# Mutating a nanobody against a DUF4087 protein

The target was a DUF4087 domain-containing protein from an unclassified Burkholderia.

Target sequence: MKIARTRCAMWVLGAALALTTAAEAAAAPVKRCGWLENPTPANWWLVDKDGSWTLSTMGNEPVPGLDEMPDMSTQGWVVTNAEEHGYGCACLDLEIDPHSREVTRIVAAKPLPLKRCKADKTLPAP

Starting nanobody, numbered sequentially: DVQLQESGGGLVQAGGSLRLSCAASGSILSFLMTGWWRQAPGKEREFVARISAGGYTKLADSVKGRFTISIDSAENTLALQMNRLKPEDTAVYYCFAFGVRKYWGQGTQVTVSS

The two are predicted to dock like this:
């Protein structure tokens, strides 16, 4: 009378759930073309087919990249006020927060001939 | 026409102080940004400091804690207070204003003797 004890070692392979936090991909910059407007001190916006995009106001820190724009006057800037305040035609590559509709960065800027915006029937008068 | 004129440059001993001023033909607060760049002999022009019309500042790492940028709205001047000057601060200092383009002054020489 001898009882053989069989030891079943059950190895429970615990699958470690790697919690990969998917970093939300930063929204790619979107090219927007329209009226670049600086009619009054420190106030800058781009007006395109989708409305106004604020780039700077007196009471707020200017959007990153605004002070890195090239000379925007080379393709026909219309002066409407002192110190060359006015408007021109441009394309800007903008990063935008989709929830707030706020411009978070200007990635690139290119002046365009005024006639490009004048011929665009989707744009308001500047 | 936008015109900028620097003043306050000169010769100073290491550890000393200078205050640069920049006068504009129009209102300093009409620009998005105003500030200072410098160029030492044989070097590229380098950023020193800038201030927005709303008072938001940025300084180069090499001058943080030694230089202060400000706008005096009553005098319509941009100022750069330079303390604890070093020989490596020797350069021509340029006022700039940023709007539809960059506008530059003629420059003022700062020389720091050891």
């Amino acid at each position: 009378m001898k009882i053989a004890r069989t030891r079943c070692a059950m190895w429970v392979l615990g699958a470690a759930l790697a919690l990969t936090t998917a970093a939300e991909a930063a929204a790619a910059p979107v090219k927007r073309c329209g009226w670049l407007e600086n009619p009054t001190p420190a106030n800058w916006w781009l007006v395109d087919k989708d409305g106004s995009w604020t780039l700077s106001t007196m009471g707020n820190e200017p959007v990153p990249g605004l002070d890195e724009m090239p000379d925007m006057s080379t393709q026909g800037w219309v002066v409407t006020n002192a110190e060359e305040h006015g408007y021109g035609c441009a394309c800007l590559d903008l990063e935008i927060d989709p929830h707030s509709r706020e411009v978070t960065r200007i990635v690139a800027a290119k002046p365009l001939p005024l006639k490009r915006c004048k011929a665009d029937k989707t744009l308001p008068a500047p | 026409d936008v015109q900028l004129q620097e003043s306050g440059g000169g010769l100073v001993q290491a550890g000393g102080s200078l205050r640069l001023s920049c006068a504009a033909s129009g209102s300093i607060l009409s620009f998005l940004m105003t500030g200072w760049w410098r160029q030492a002999p044989g070097k590229e022009r380098e950023f020193v400091a800038r201030i927005s019309a709303g008072g938001y500042t940025k300084l180069a790492d090499s001058v943080k804690g030694r230089f202060t940028i400000s706008i005096d709205s009553a005098e319509n001047t941009l100022a750069l207070q330079m303390n604890r000057l070093k020989p490596e601060d020797t350069a021509v200092y340029y006022c700039f204003a940023f709007g539809v383009r960059k506008y530059w002054g003629q420059g003022t020489q700062v020389t720091v003797s050891s």

All structures and binding outcomes here were predicted from modeled complexes, not measured.

## The CDR3 and CDR1 loops

The first design combined R101E and Y103F in CDR3, and its predicted binding trailed that of the starting nanobody. R101 had formed a salt bridge with target E84, and Y103 had hydrogen-bonded to the same residue. E101 instead put negative charge beside target D71 and E84, while F103, lacking a hydroxyl, made no lasting contact. Either mutation could have been responsible, and the starting nanobody remained the working design.

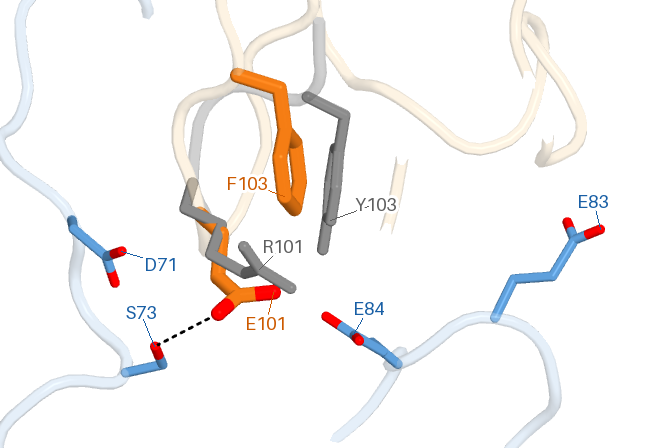
R101E and Y103F near target D71, S73, E83 and E84, with old side chains gray, new ones orange and target residues blue. In every panel, a dashed line is a polar contact in that particular model; the description keeps to bonds found in a majority of the models.

With S27D in CDR1, engagement with the target likely remained steady. S27 had only grazed target E83, whereas D27 hydrogen-bonded to it through the backbone. That bond brought no evident benefit, and serine stayed.

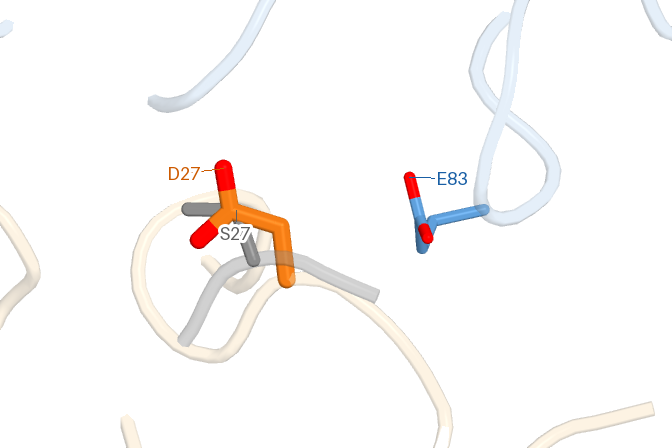
S27D beside target E83.

Relative to the working design, V100I in CDR3 probably bound about the same. Isoleucine preserved valine's backbone hydrogen bond with target M72 and its packing against W77 and E84, though not against M72 and S73. The site seemed to tolerate a slightly larger hydrophobic residue without rewarding it, so valine was retained.

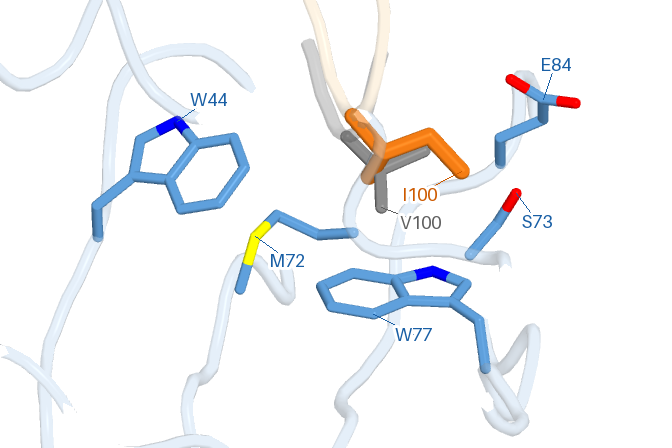
V100I among target W44, M72, S73, W77 and E84.

With R101I in place, the binder was predicted to underperform the working design. Isoleucine lay against target E84 but could not replace arginine's salt bridge, and the packing against D71 disappeared. Together with R101E, this suggested that the acidic patch favored a positive partner. R101 stayed.

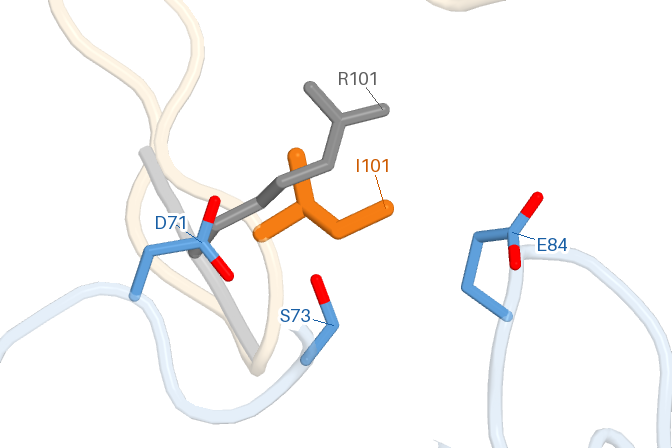
R101I near target D71, S73 and E84.

## Across the three loops

The sequence containing Y56F in CDR2 and K102R in CDR3 was predicted to bind more tightly. F56 kept tyrosine's packing against target N60 and E61 and added G59. K102 had scarcely reached target D67, but R102, whose guanidinium group offers several hydrogen-bond donors, bonded to the backbone of D67 and M69. Neither mutation could be credited alone, and both entered the working design.

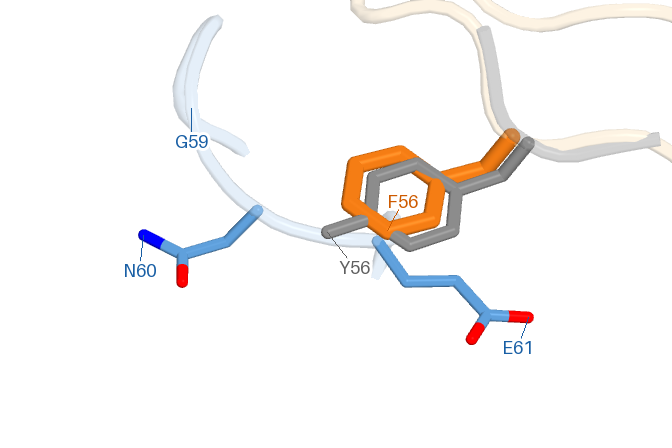
Y56F against target G59, N60 and E61.

Predicted binding by the S30I variant, in CDR1, fell short of the working design's. Isoleucine packed against target E83 and H85 and kept the backbone bond to H85, but it lost serine's hydrogen bond to E83. A hydroxyl probably suited that acidic neighbor better than a hydrocarbon did, and S30 was kept.

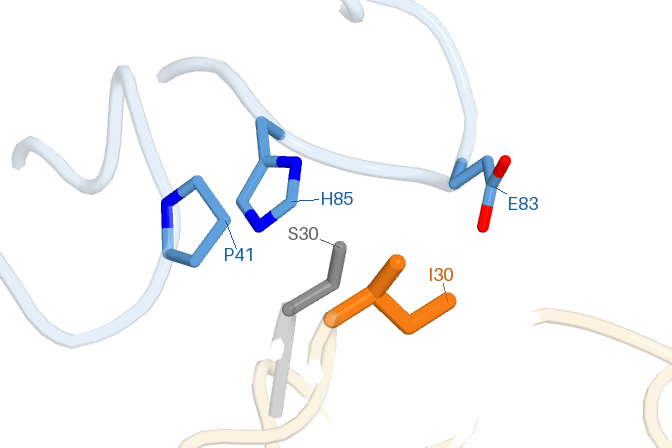
S30I near target P41, E83 and H85.

With V100R in CDR3, engagement likely faded sharply. Arginine retained the backbone bond with target M72 and added a hydrogen bond to S73 and a salt bridge with E84. However, it no longer packed against M72, and the binder's R101 lost its own bridge to E84. The long, charged side chain may have competed with its neighbor in a spot better suited to a compact hydrophobic one. It was dropped.

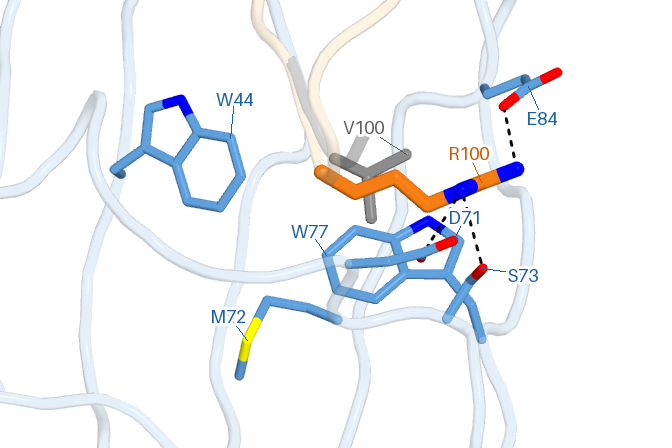
V100R among target W44, D71, M72, S73, W77 and E84.

Relative to the working design, G26Y in CDR1 with G54F in CDR2 probably bound far worse. Both glycines had been at the fringe of the interface. Y26 now rested on target E83, and F54 on A42, M58 and G59, but the binder's A53 lost contact with M58 and its F56 with G59. The rings may have displaced their neighbors, although their separate effects were unclear. Neither was kept.

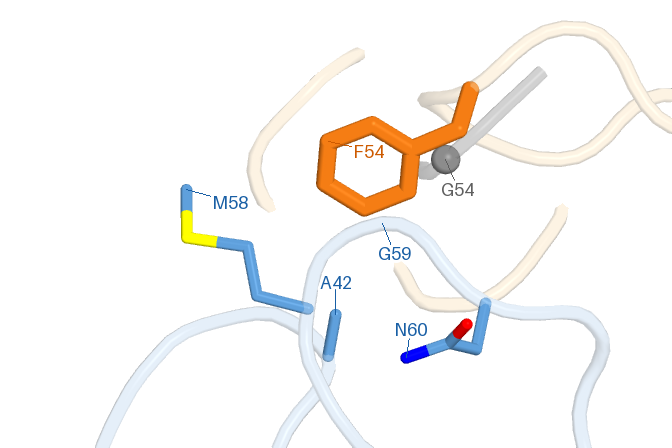
G54F near target A42, M58, G59 and N60.

## Around target E83 and E84

With G99R in CDR3, the binder was predicted to outperform the working design. Glycine had only brushed target W44. Arginine packed against E83 and E84, formed salt bridges with both and hydrogen-bonded to the E83 backbone. Unlike the arginine at position 100, it left the binder's R101 paired with E84, so it apparently added to the existing charge network. G99R was carried forward.

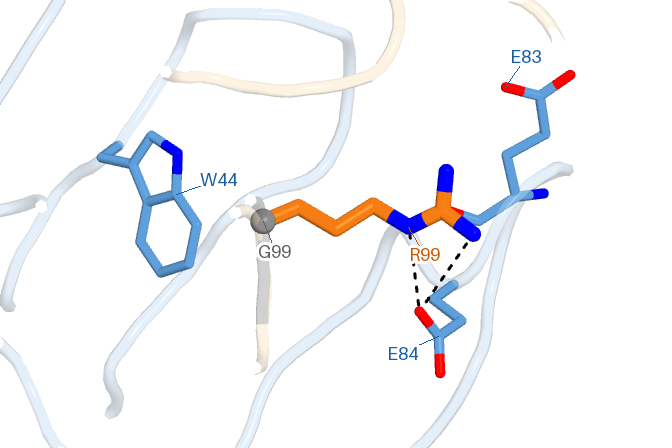
G99R near target W44, E83 and E84.

The sequence containing S30Y in CDR1 was expected to bind more loosely. Tyrosine covered target P41, E83 and H85 and made a backbone bond to H85. Like isoleucine, though, it gave up serine's hydrogen bond to E83, and the binder's R101 also lost its bonds to S73 and E84. A small polar residue again seemed the better fit, so serine remained.

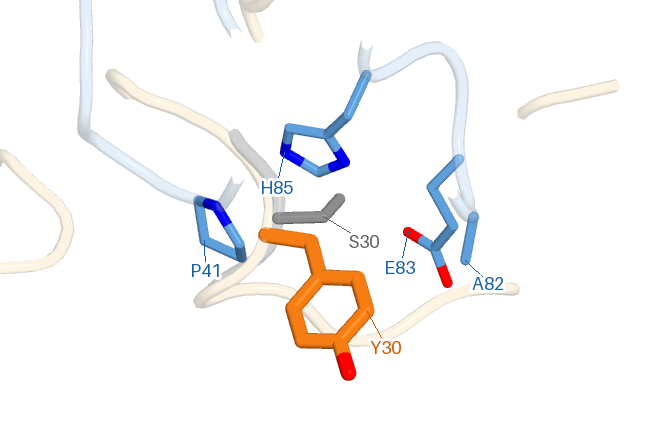
S30Y near target P41, A82, E83 and H85.

## CDR2 and the target loop around G59

Predicted binding by the G54L variant lagged far behind that of the working design. Where glycine had skimmed target M58, leucine pressed against G59, and over in CDR1 the binder's S27 and S30 lost their hold on E83. A bulky residue here may have shifted how the whole nanobody sat. Glycine was retained.

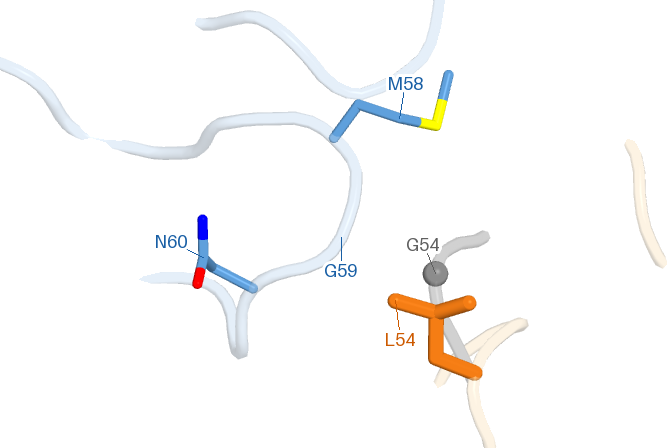
G54L beside target M58, G59 and N60.

With F56S, engagement likely weakened greatly. Serine hydrogen-bonded to target E61 but gave up the ring's packing along G59, N60 and E61. Both tyrosine and phenylalanine had lain against this loop, suggesting that a broad aromatic face mattered more than a polar bond. F56 stayed.

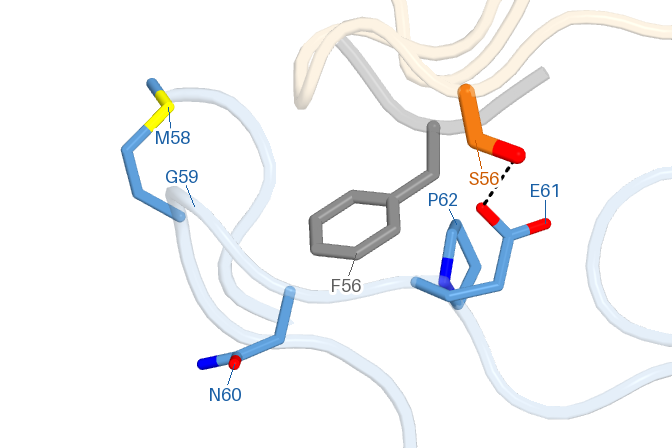
F56S along target M58, G59, N60, E61 and P62.

## The surface from target P41 to H85

Relative to the working design, R99E in CDR3 probably bound much worse. Glutamate abandoned arginine's contacts with target E83 and E84, instead hydrogen-bonding to N38, W44 and the A42 backbone and packing against P41 and H85. CDR1 lost its bonds to E83 as well. The new contacts apparently could not make up for reversing the charge near an acidic surface, and R99 was kept.

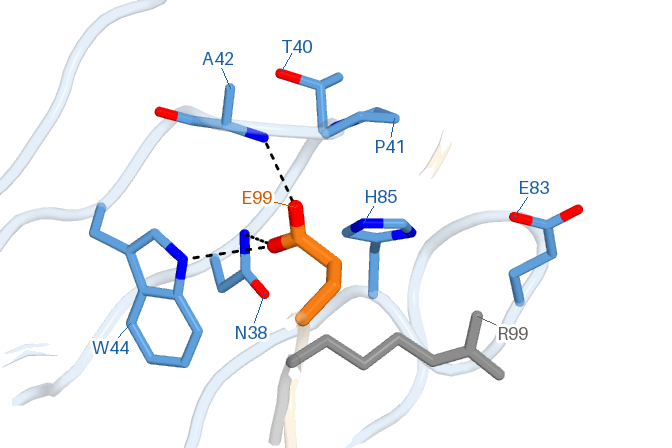
R99E among target N38, T40, P41, A42, W44, E83 and H85.

With G26L in CDR1, the binder was predicted to fall far below the working design. Leucine packed against target E83, which glycine had hardly reached, while the binder's R101 lost its bonds to S73 and E84. These contacts did not readily explain so large a drop. Glycine may have allowed a backbone shape that larger residues resist, and it stayed.

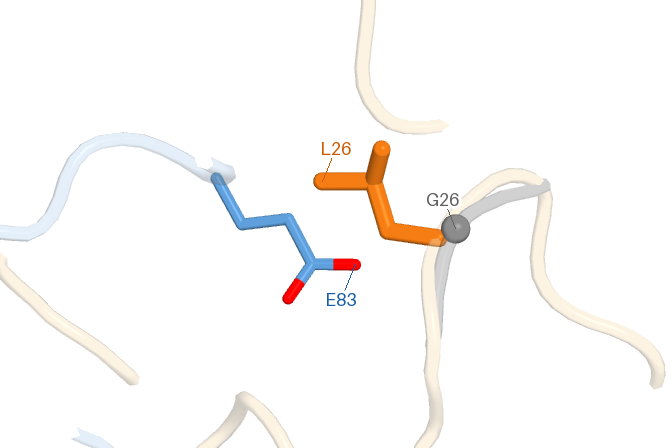
G26L beside target E83.

The sequence containing A53V in CDR2 was predicted to bind more tightly. Alanine had touched target M58, whereas valine settled against P41 and A42. The binder's L32 also reached A42, and its S30 regained the backbone bond to H85. A modest increase in hydrophobic bulk seemed to suit this small nonpolar patch, and A53V joined the working design.

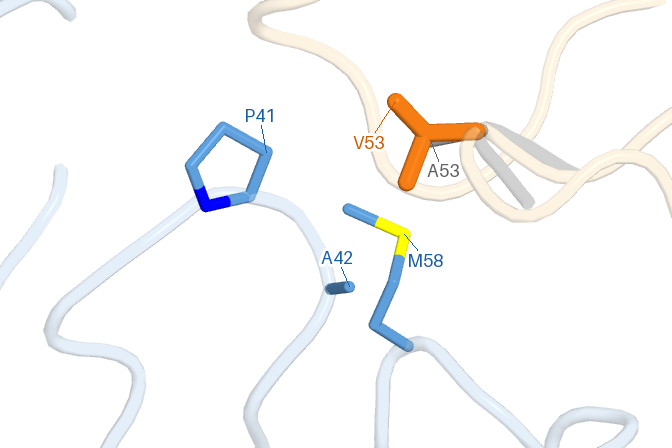
A53V near target P41, A42 and M58.

## The target helix at L66 and its surroundings

Predicted binding by the variant carrying L32Q and M33K in CDR1 was far below that of the working design. L32 had nestled among target A42, W44, P62 and L66, with M33 against P62 and D67. The mutant could not be placed reliably on the target, so its contacts were unknown. Polar side chains plausibly disrupted this largely hydrophobic cluster, but neither mutation was tested alone. Both were discarded.

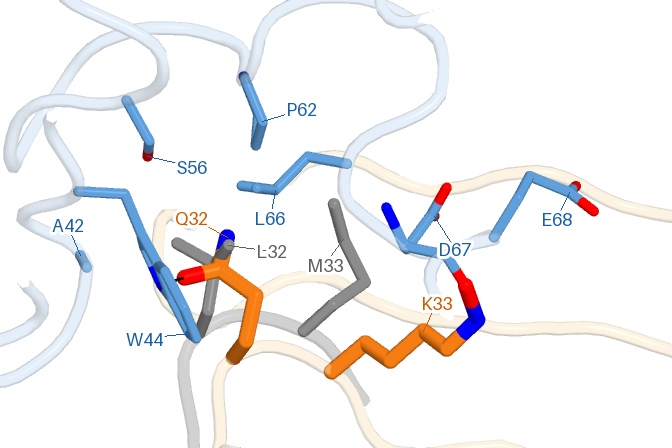
L32Q and M33K with target A42, W44, S56, P62, L66, D67 and E68.

With F98L in CDR3, engagement likely changed little. Phenylalanine had packed against target W44, L66 and D67, and leucine kept only D67, while the binder's R50 gained a salt bridge with E61. Either that bridge compensated or the ring contributed little. F98 was retained.

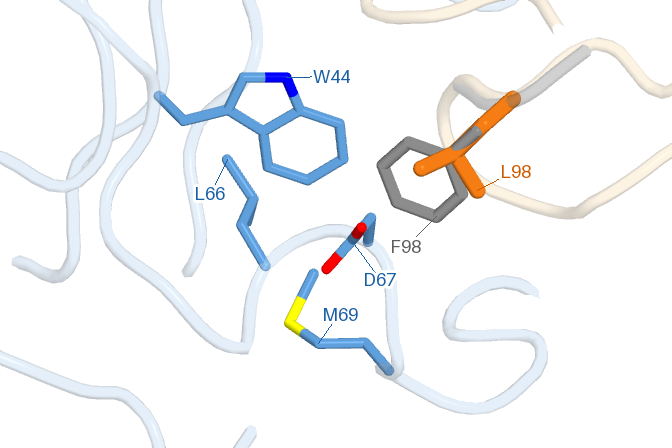
F98L near target W44, L66, D67 and M69.

## CDR2 beside target M58

Relative to the working design, which now carried V53, G54L in CDR2 probably bound far worse. Leucine again met target G59 in place of glycine's slight contact with M58. The binder's V53 lost its packing against P41, R99 its packing against E84, and S27 its bond to E83. Bulk here once more seemed to disturb contacts well beyond its own site, and glycine stayed.

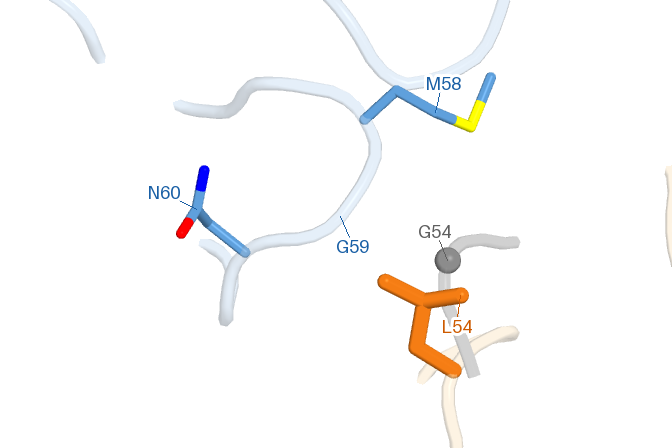
G54L near target M58, G59 and N60.

## What the target favors

The best design carried A53V, Y56F, G99R and K102R. It was predicted to bind far better than the starting nanobody, with a confidently modeled interface.

Final sequence: DVQLQESGGGLVQAGGSLRLSCAASGSILSFLMTGWWRQAPGKEREFVARISVGGFTKLADSVKGRFTISIDSAENTLALQMNRLKPEDTAVYYCFAFRVRRYWGQGTQVTVSS

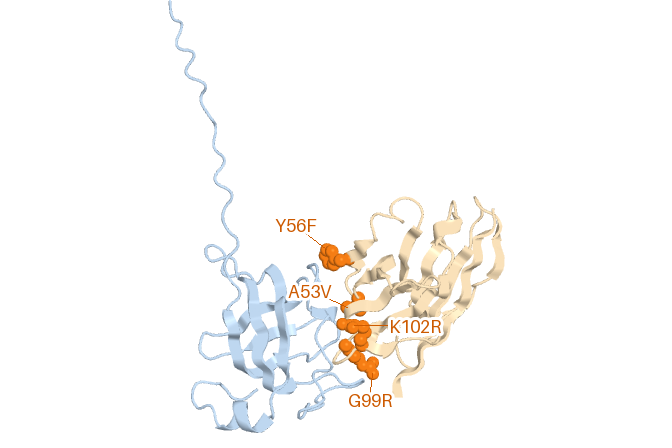
The final complex, with the target pale blue, the binder pale orange and side chains that differ from the start shown as orange spheres.

The predictions favor a binder that meets target D71, E83 and E84 with well-placed positive charge, supplied by arginines at 99 and 101. Between them, position 100 is best kept compact and hydrophobic, as valine or isoleucine, resting on target W77 with its backbone bonded to M72. A small polar residue at binder position 30 suits target E83. The binder's R50, R102 and Y103 add bonds to target D67, the helix backbone and E84, respectively, though their individual value was not isolated.

For packing, the models favor valine at 53 against target P41 and A42, an aromatic ring at 56 along G59 to E61, and probably hydrophobic residues at 32 and 33 around P62 and L66. Binder position 98 accepts phenylalanine or leucine. The predictions argue against acidic residues at 99 or 101, arginine at 100, larger side chains at 30, serine at 56, and bulky replacements for the glycines at 26 and 54, even when these make new contacts.